Designing an antibody against the S23 ribosomal protein

A tryptophan, the only one in the target sequence, sits among the charged and hydrophobic side chains of a largely helical site on the bacterial S23 ribosomal protein. The binder is an antibody Fv. Every structure here, and every gain, loss or lack of change, is estimated by computation rather than measured.

Target: MRSHRQLTVWQRAIELAFAIYDLTKHFPPDEHFGLTSQLRRAAVSIPSNIAEGQSRDTRGEFRHFLGISRGSLAELQTQLVLAKGLHLGDPTAIDNCESLATEVTLMLIALQNSLPKQ

Starting design: VH: DVQLQESGPSLVKPSQTLSLTCSVTGDSLRFIQISWIRKFPGNRLEYMGYVFLVGFRYYNPSLKSRISITRDTSKNQYYLDLNSVTTEDTATYYCANTMRQYWGQGTLVTVSA VL: DIVLTQSPATLSVTPGNSVSLSCRASQSVDNDLHWYQQKSHESPRLLIKFAKRRASGIPSRFSGSGSGTDFTLSINSVETEDFGMYFCQQEFDELYTFGGGTKLEIK

Modelled complex:
């Protein structure tokens, strides 16, 4: 059975992914294989690993996949810093993506702390 | 920018279905989540439920047998249906987006014979 | 159900002074606690999300603190536009609930 907390963090991660796709659709073509691709891959990985962890047999495995999602969040946040510094995309959209990423991170930490470490 | 506006009847008779519409404009995020919240006389707020994307719905368990929240993607409209209303359903009804940063103005619905 | 108890029910304050509003949960809600302001004849306005994060466009005189069961909304140097109702809300469990509210009024 999926917990309410698993569902809500997955939903917020999906929203983050949509925001990243909206942000990067206006990136220059030169970034197609650069930051556009990297941001989108990281953004998709976050909800994907939440869902995969939930399908696993043990709470330890679930906790592990939540850790993978947090790693992808850190990667995405770094890439947003790069996008901002390189003036790629709309600055307001970058700020919105950063805010969403922070909120998903807070929810993932809370969910991980609710799970046994073993 | 996002703008939301509730519309529907201001008076509904007991045992009928209350039906409200939330119209959303200026929103690239309109495919994410729209929530319905109501405020009773006496300032009590109640979260009623939401629709997320196309097919994901959440309903307050206390309303689950009576509530339906749906959307029409072609019109950017979201609907609240509340069946079998009583005078206890008299409230101001609001729609709000994900994170509830944008709210409609609210619409007062009175349930009275 | 998770019950959110707000205190005081009414808080009278002279503009320029600072106040703290309390929200206590009947069980832990971690940091999944949000604050709203509602002025007369207006829609609610999100102030603080996840206990401590100011929402977009909210002045810095508003701040939130706490986790678990005890939460505080602080308003530093209250302005005349701040009078109205304040509600806390949790989304920790499946049944989302609001507190009963605190009315902030001019002394």
């Amino acid at each position: 059975m999926r917990s309410h907390r698993q569902l809500t963090v997955w939903q917020r991660a999906i929203e983050l992914a949509f925001a990243i796709y909206d942000l990067t659709k206006h990136f220059p073509p030169d970034e197609h294989f650069g930051l556009t691709s990297q941001l989108r891959r990281a953004a998709v990985s976050i909800p994907s690993n939440i869902a995969e962890g939930q399908s696993r047999d043990t709470r330890g495995e679930f906790r592990h996949f939540l850790g993978i999602s947090r790693g992808s969040l850190a990667e995405l946040q770094t890439q947003l810093v790069l996008a901002k510094g390189l003036h790629l995309g709309d600055p307001t959209a970058i700020d919105n993506c950063e805010s969403l990423a922070t909120e998903v991170t807070l929810m993932l930490i809370a969910l991980q702390n609710s799970l046994p470490k073993q | 920018d996002v703008q939301l506006q509730e519309s529907g009847p201001s008076l509904v008779k007991p045992s009928q279905t209350l039906s409200l519409t939330c119209s959303v404009t200026g929103d690239s995020l309109r495919f994410i989540q729209i929530s319905w919240i109501r405020k009773f006389p006496g300032n009590r707020l109640e979260y009623m439920g939401y629709v997320f994307l196309v097919g994901f719905r959440y309903y307050n368990p206390s309303l689950k047998s009576r509530i339906s929240i749906t959307r029409d993607t072609s019109k950017n409209q979201y609907y609240l249906d509340l069946n079998s209303v009583t005078t206890e359903d008299t409230a101001t009804y609001y729609c709000a987006n994900t994170m509830r940063q944008y709210w409609g103005q609210g619409t007062l619905v009175t349930v009275s014979a | 159900d998770i019950v959110l108890t707000q205190s005081p029910a009414t808080l009278s304050v002279t503009p320029g002074n600072s106040v703290s509003l309390s929200c206590r949960a009947s069980q832990s809600v971690d940091n999944d606690l949000h604050w709203y302001q509602q002025k007369s004849h207006e829609s609610p306005r999100l102030l603080i999300k996840f206990a401590k994060r100011r929402a977009s466009g909210i002045p810095s005189r508003f701040s939130g603190s706490g986790s678990g069961t005890d939460f505080t909304l602080s308003i530093n140097s209250v302005e005349t536009e701040d009078f109205g109702m304040y509600f806390c809300q949790q989304e920790f469990d499946e049944l989302y609930t609001f507190g009963g509210g605190t009315k902030l009024e001019i002394k």

HC and LC mark the binder's heavy and light chains, each numbered sequentially; residues without a prefix belong to the target. Each variant is built on and compared with the current lead, initially the starting design.

What does HC I32V + HC F52L do? The CDR-H1 isoleucine packs against E15 and F18, and the CDR-H2 phenylalanine against Q11 and I14.

Result: The variant is a far poorer predicted binder. No reliable pose emerges, so contacts cannot explain the loss, though shrinking two hydrophobic side chains may remove too much support.

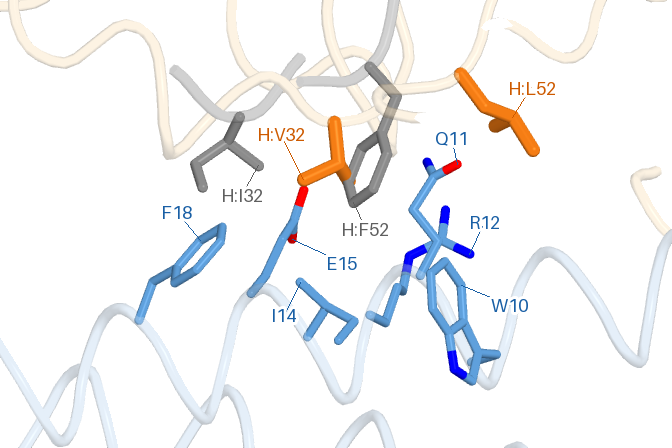
HC F52L + HC I32V near W10, Q11, I14, E15 and F18, with old side chains gray, new ones orange and target residues blue. These views use one predicted model apiece and draw its polar contacts as dashes; a bond that most other predictions lack is treated as absent in the text.

How does HC I32R + LC D30Y + LC Y96S fare? The isoleucine meets E15 and F18, the aspartate forms a salt bridge with R5, and the tyrosine rests on H4.

Result: It comes out behind in the prediction. HC R32 keeps E15 but loses F18, LC Y30 only grazes S114, and LC S96 has no lasting contact. Lost packing and the lost salt bridge may both contribute.

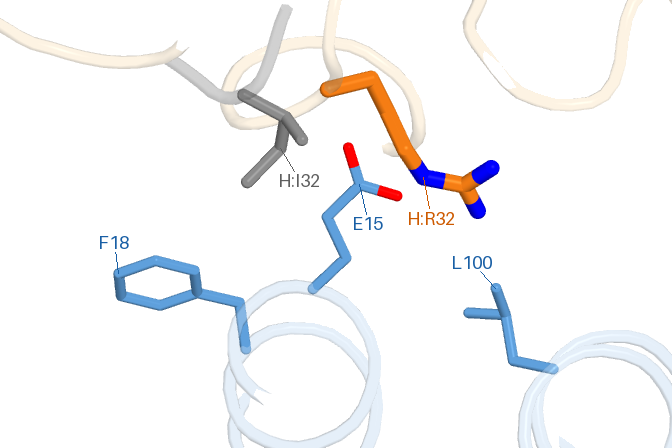
HC I32R near E15, F18 and L100.

What about HC I32L + LC D32I? The isoleucine lies against E15 and F18, while the CDR-L1 aspartate pairs with R5.

Result: The modelled interaction gets stronger, and this becomes the current lead. HC L32 keeps both partners, and LC I32 packs against M107 and A110. LC D30 also leaves R5, meeting A110 and hydrogen bonding to N113. Covering hydrophobic surface plausibly outweighs the lost salt bridges.

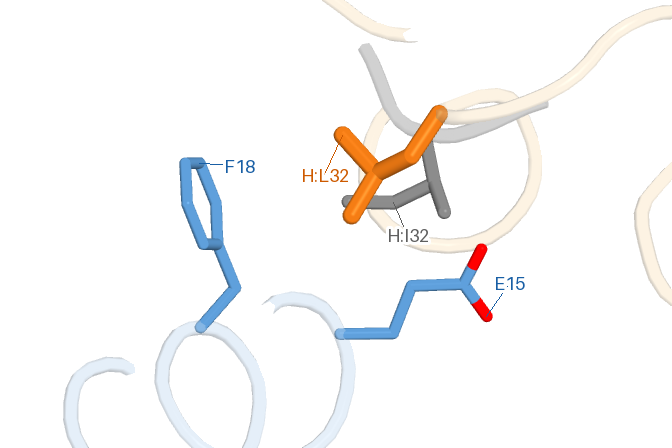
HC I32L beside E15 and F18.

What follows from HC T98S + HC M99R + LC Y96L? In CDR-H3, the threonine packs against R12 and E15 and hydrogen bonds to E15, while the methionine brushes R12 and E103. The tyrosine now hydrogen bonds to T8.

Result: This is a better predicted binder, and all three substitutions carry forward. HC S98 keeps the E15 bond, while LC L96 loses steady contact. HC R99 packs against R12 and L100, hydrogen bonds to N96 and S99, and forms a salt bridge with E103. That network probably offsets the like charge of nearby R12.

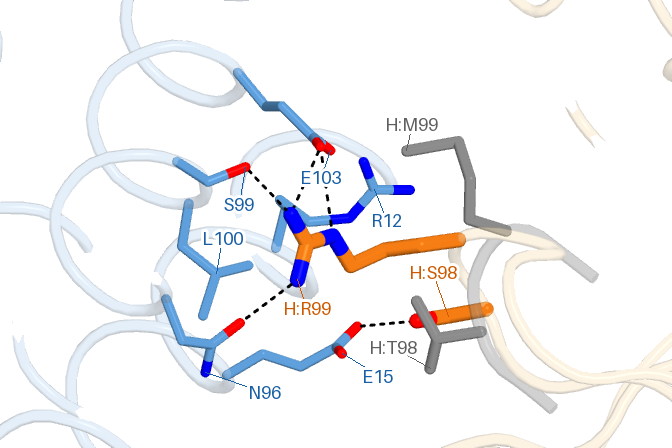
HC M99R + HC T98S among R12, E15, N96, S99, L100 and E103.

How does the lead respond to HC F52L + LC I32L + LC R53T? The phenylalanine covers W10, Q11 and I14, the isoleucine covers M107 and A110, and the arginine skims T102 and L106.

Result: The prediction puts it far behind. The pose shifts: HC L52 meets L7 and Q11, LC L32 keeps only A110, and LC T53 has no stable partner. The leucines may fit their hydrophobic patches less well.

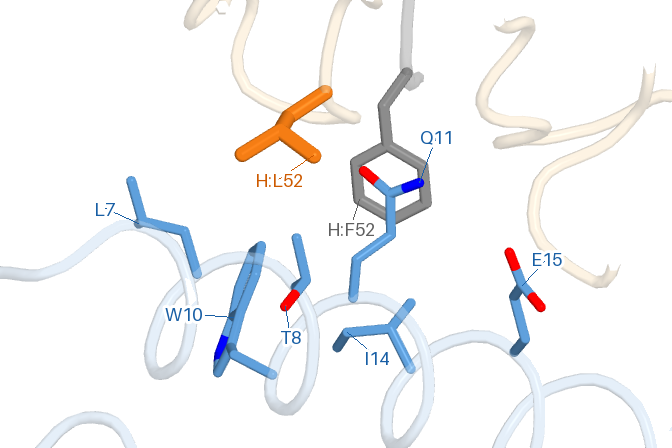
HC F52L near L7, W10, Q11 and I14.

What happens with HC L32I + LC F50L? The leucine contacts I14, E15 and F18; the CDR-L2 phenylalanine contacts E103, L106 and M107.

Result: The modelled interaction gets much weaker. HC I32 holds no steady contact, and LC L50 loses M107. Packing thins on both helices, suggesting that shape matters as well as hydrophobicity.

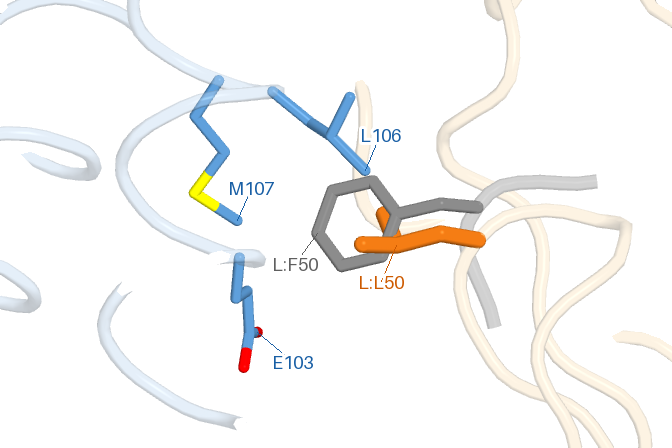
LC F50L beside E103, L106 and M107.

Where does HC Y50S + LC R53L land? The CDR-H2 tyrosine packs against Q11 and hydrogen bonds to it, while the arginine lightly touches T102 and L106.

Result: It is a poorer predicted binder. LC L53 remains marginal, HC S50 loses Q11, and HC L32 slips off I14 and F18. Serine is probably too short to replace the tyrosine.

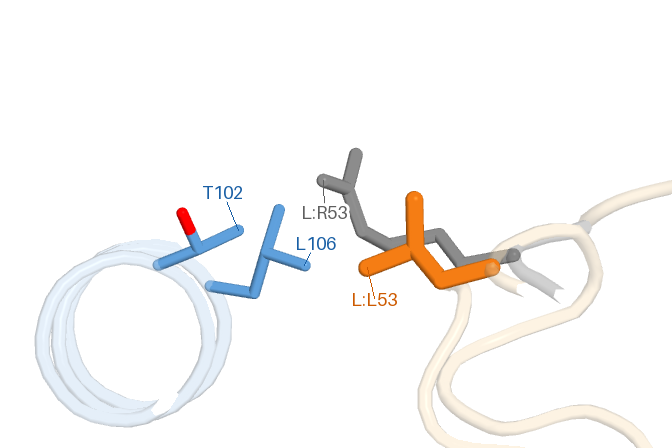
LC R53L near T102 and L106.

What does HC Y50F + HC R99K + LC L95Y change? The tyrosine bonds to Q11, the arginine engages R12, N96, S99, L100 and E103, and the leucine has no steady partner.

Result: The modelled interaction weakens. HC F50 packs against Q11 without the hydrogen bond, HC K99 keeps only L100, and LC Y95 stays unengaged. Lysine retains the charge but apparently cannot reproduce the bonds of arginine's broad guanidinium group.

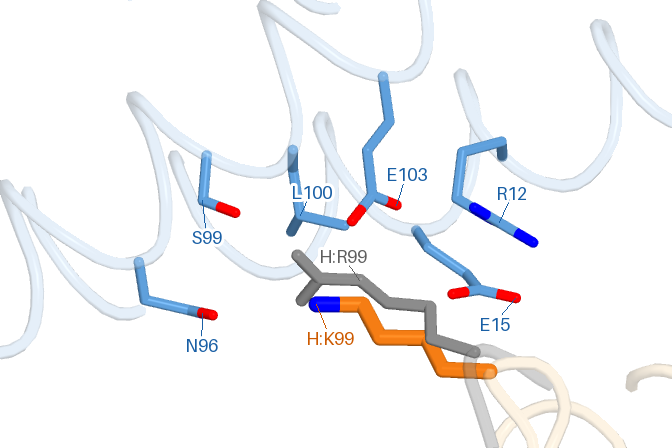
HC R99K among R12, N96, S99, L100 and E103.

How about HC R99Y + LC R53I? The first arginine links N96, S99 and E103 while packing against R12 and L100; the second grazes T102 and L106.

Result: This variant falls behind in the prediction. HC Y99 retains only L100, and LC I53 stays peripheral. The missing polar network is the likelier cause.

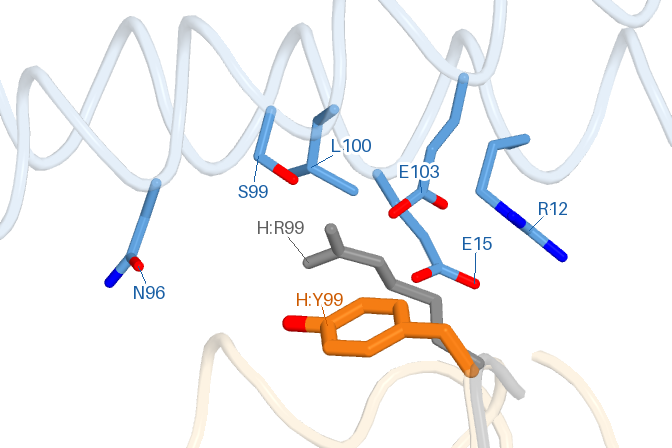
HC R99Y near N96, S99, L100 and E103.

What comes of HC L29P + LC F92Y? The leucine makes no lasting target contact, and the CDR-L3 phenylalanine rests on R5 and A110.

Result: The pair comes out ahead in the prediction and becomes the current lead. LC Y92 loses A110 but keeps R5, adding a backbone hydrogen bond there. HC P29 remains out of contact. Proline might steady its loop, but the contacts do not clearly explain the gain.

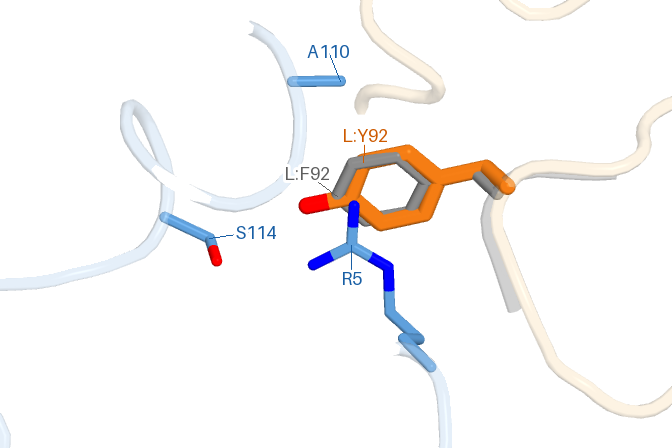
LC F92Y near R5, A110 and S114.

What does HC F52L + LC I32L do on this lead? The phenylalanine packs against Q11 and I14, the isoleucine against M107 and A110.

Result: Predicted binding is much poorer. LC L32 keeps both partners, whereas HC L52 loses I14 and HC L32 loses I14, E15 and F18. This suggests the ring supports the surrounding packing, although HC F52L is never tested alone.

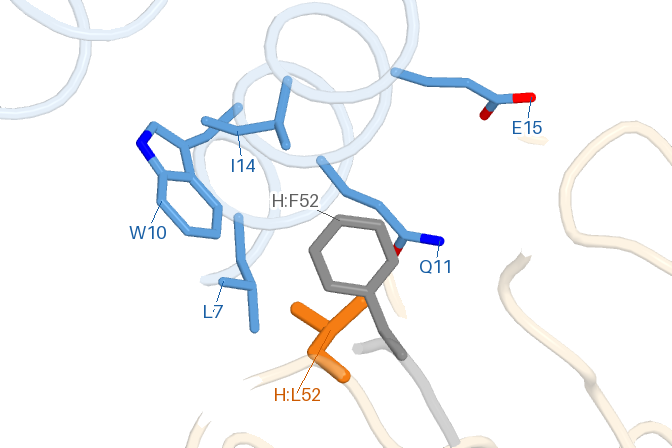
HC F52L near W10, Q11, I14 and E15.

How does HC Y50F + HC R99S compare? The tyrosine bonds to Q11, and the arginine spans R12, N96, S99, L100 and E103.

Result: The modelled interaction gets weaker. HC F50 keeps its packing but lacks the bonding hydroxyl, and HC S99 holds no steady contact. Either loss could be responsible.

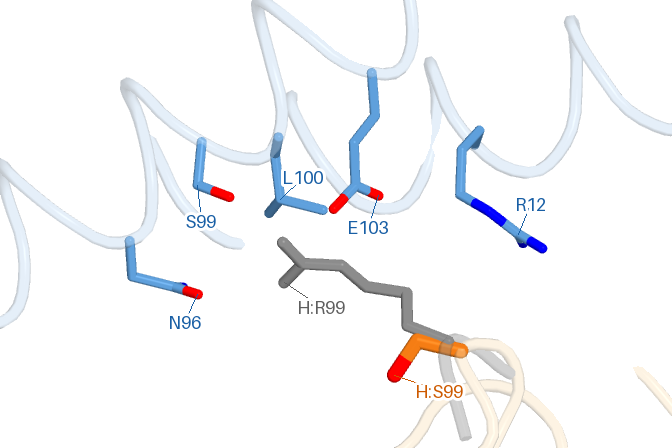
HC R99S near R12, N96, S99, L100 and E103.

What is the effect of HC R99W + LC F50Y? The arginine bonds to N96, S99 and E103, while the phenylalanine lies against E103, L106 and M107.

Result: It comes out far behind in the prediction. HC W99 packs against R12, E15, L100 and E103 without polar bonds. LC Y50 gains a hydrogen bond to E103 but loses M107. Added bulk and a hydroxyl seem poor compensation.

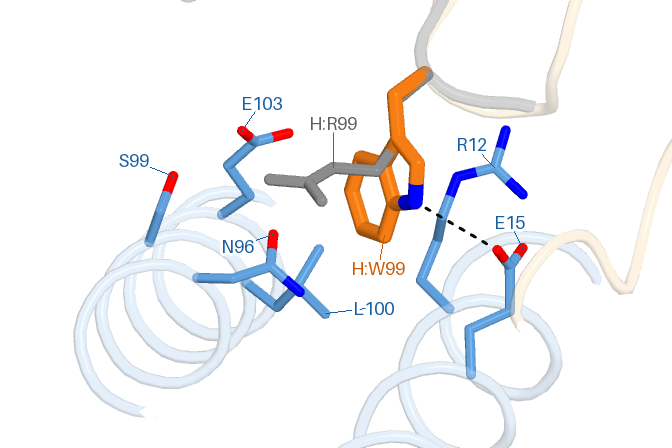
HC R99W among R12, E15, L100 and E103.

What about LC E91L + LC Y92V? The glutamate forms a salt bridge with R12, and the tyrosine meets R5 through packing and a backbone hydrogen bond.

Result: The variant is a poorer predicted binder. LC L91 merely brushes H4, and LC V92 keeps only the packing. LC D30 regains its R5 salt bridge but loses its N113 bond. Removing the acidic partner of R12 may be costly.

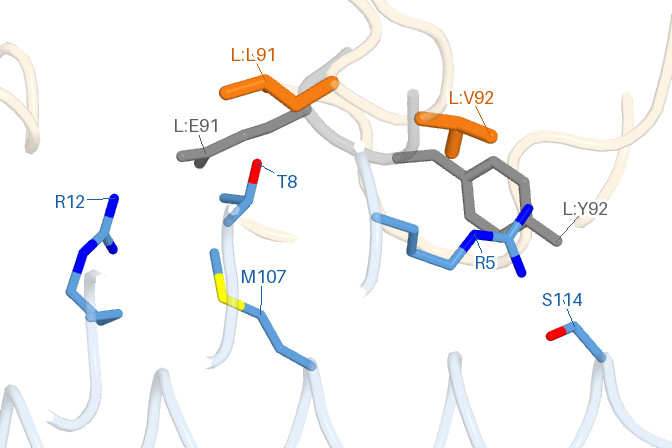
LC Y92V + LC E91L near R5, T8, R12 and M107.

How does HC L32F + HC R99L + LC N31S fare? The leucine covers I14, E15 and F18, the arginine holds its network around E103, and the asparagine skims L106.

Result: The prediction places it behind the current lead. HC F32 loses I14, HC L99 only grazes R12 and E103, and LC S31 still skims L106. The heavy-chain losses are the more plausible explanation.

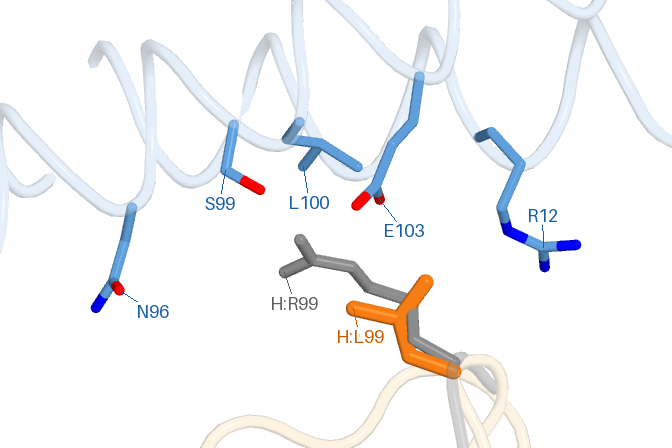
HC R99L near R12, N96, S99, L100 and E103.

The best design carries HC L29P + HC I32L + HC T98S + HC M99R + LC D32I + LC F92Y + LC Y96L. It is a far better predicted binder than the start, with a confidently modelled interface.

Final design: VH: DVQLQESGPSLVKPSQTLSLTCSVTGDSPRFLQISWIRKFPGNRLEYMGYVFLVGFRYYNPSLKSRISITRDTSKNQYYLDLNSVTTEDTATYYCANSRRQYWGQGTLVTVSA VL: DIVLTQSPATLSVTPGNSVSLSCRASQSVDNILHWYQQKSHESPRLLIKFAKRRASGIPSRFSGSGSGTDFTLSINSVETEDFGMYFCQQEYDELLTFGGGTKLEIK

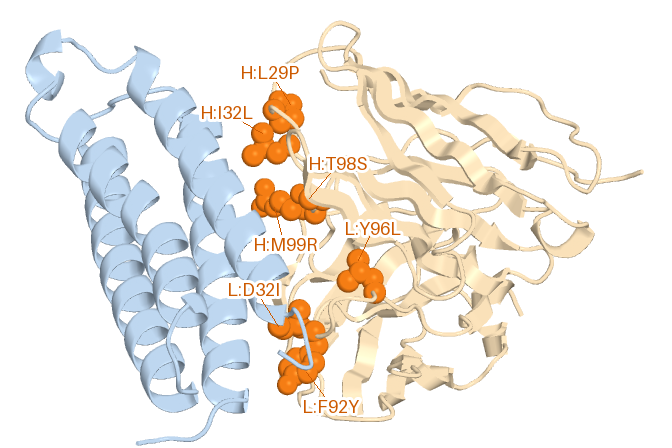
The final complex, with the target pale blue, the binder pale orange and side chains that differ from the start as orange spheres.

What does this target want from a binder? The predictions favor well-fitted hydrophobic side chains on both helices: HC L32 over I14 and F18, HC F52 against Q11 and I14, and LC I32 and LC F50 around M107. The tryptophan, W10, is covered by HC F56, which is never varied.

They also favor specific polar partners: HC R99 for N96, S99 and E103, HC Y50 for Q11, HC S98 for E15, LC E91 for R12 and LC Y92 for R5.

Changes to avoid include shrinking or removing the rings at HC 50, HC 52 and LC 50, dropping the HC Y50 hydroxyl, and replacing HC R99, even with lysine. Because substitutions always come in groups, each preference remains an inference.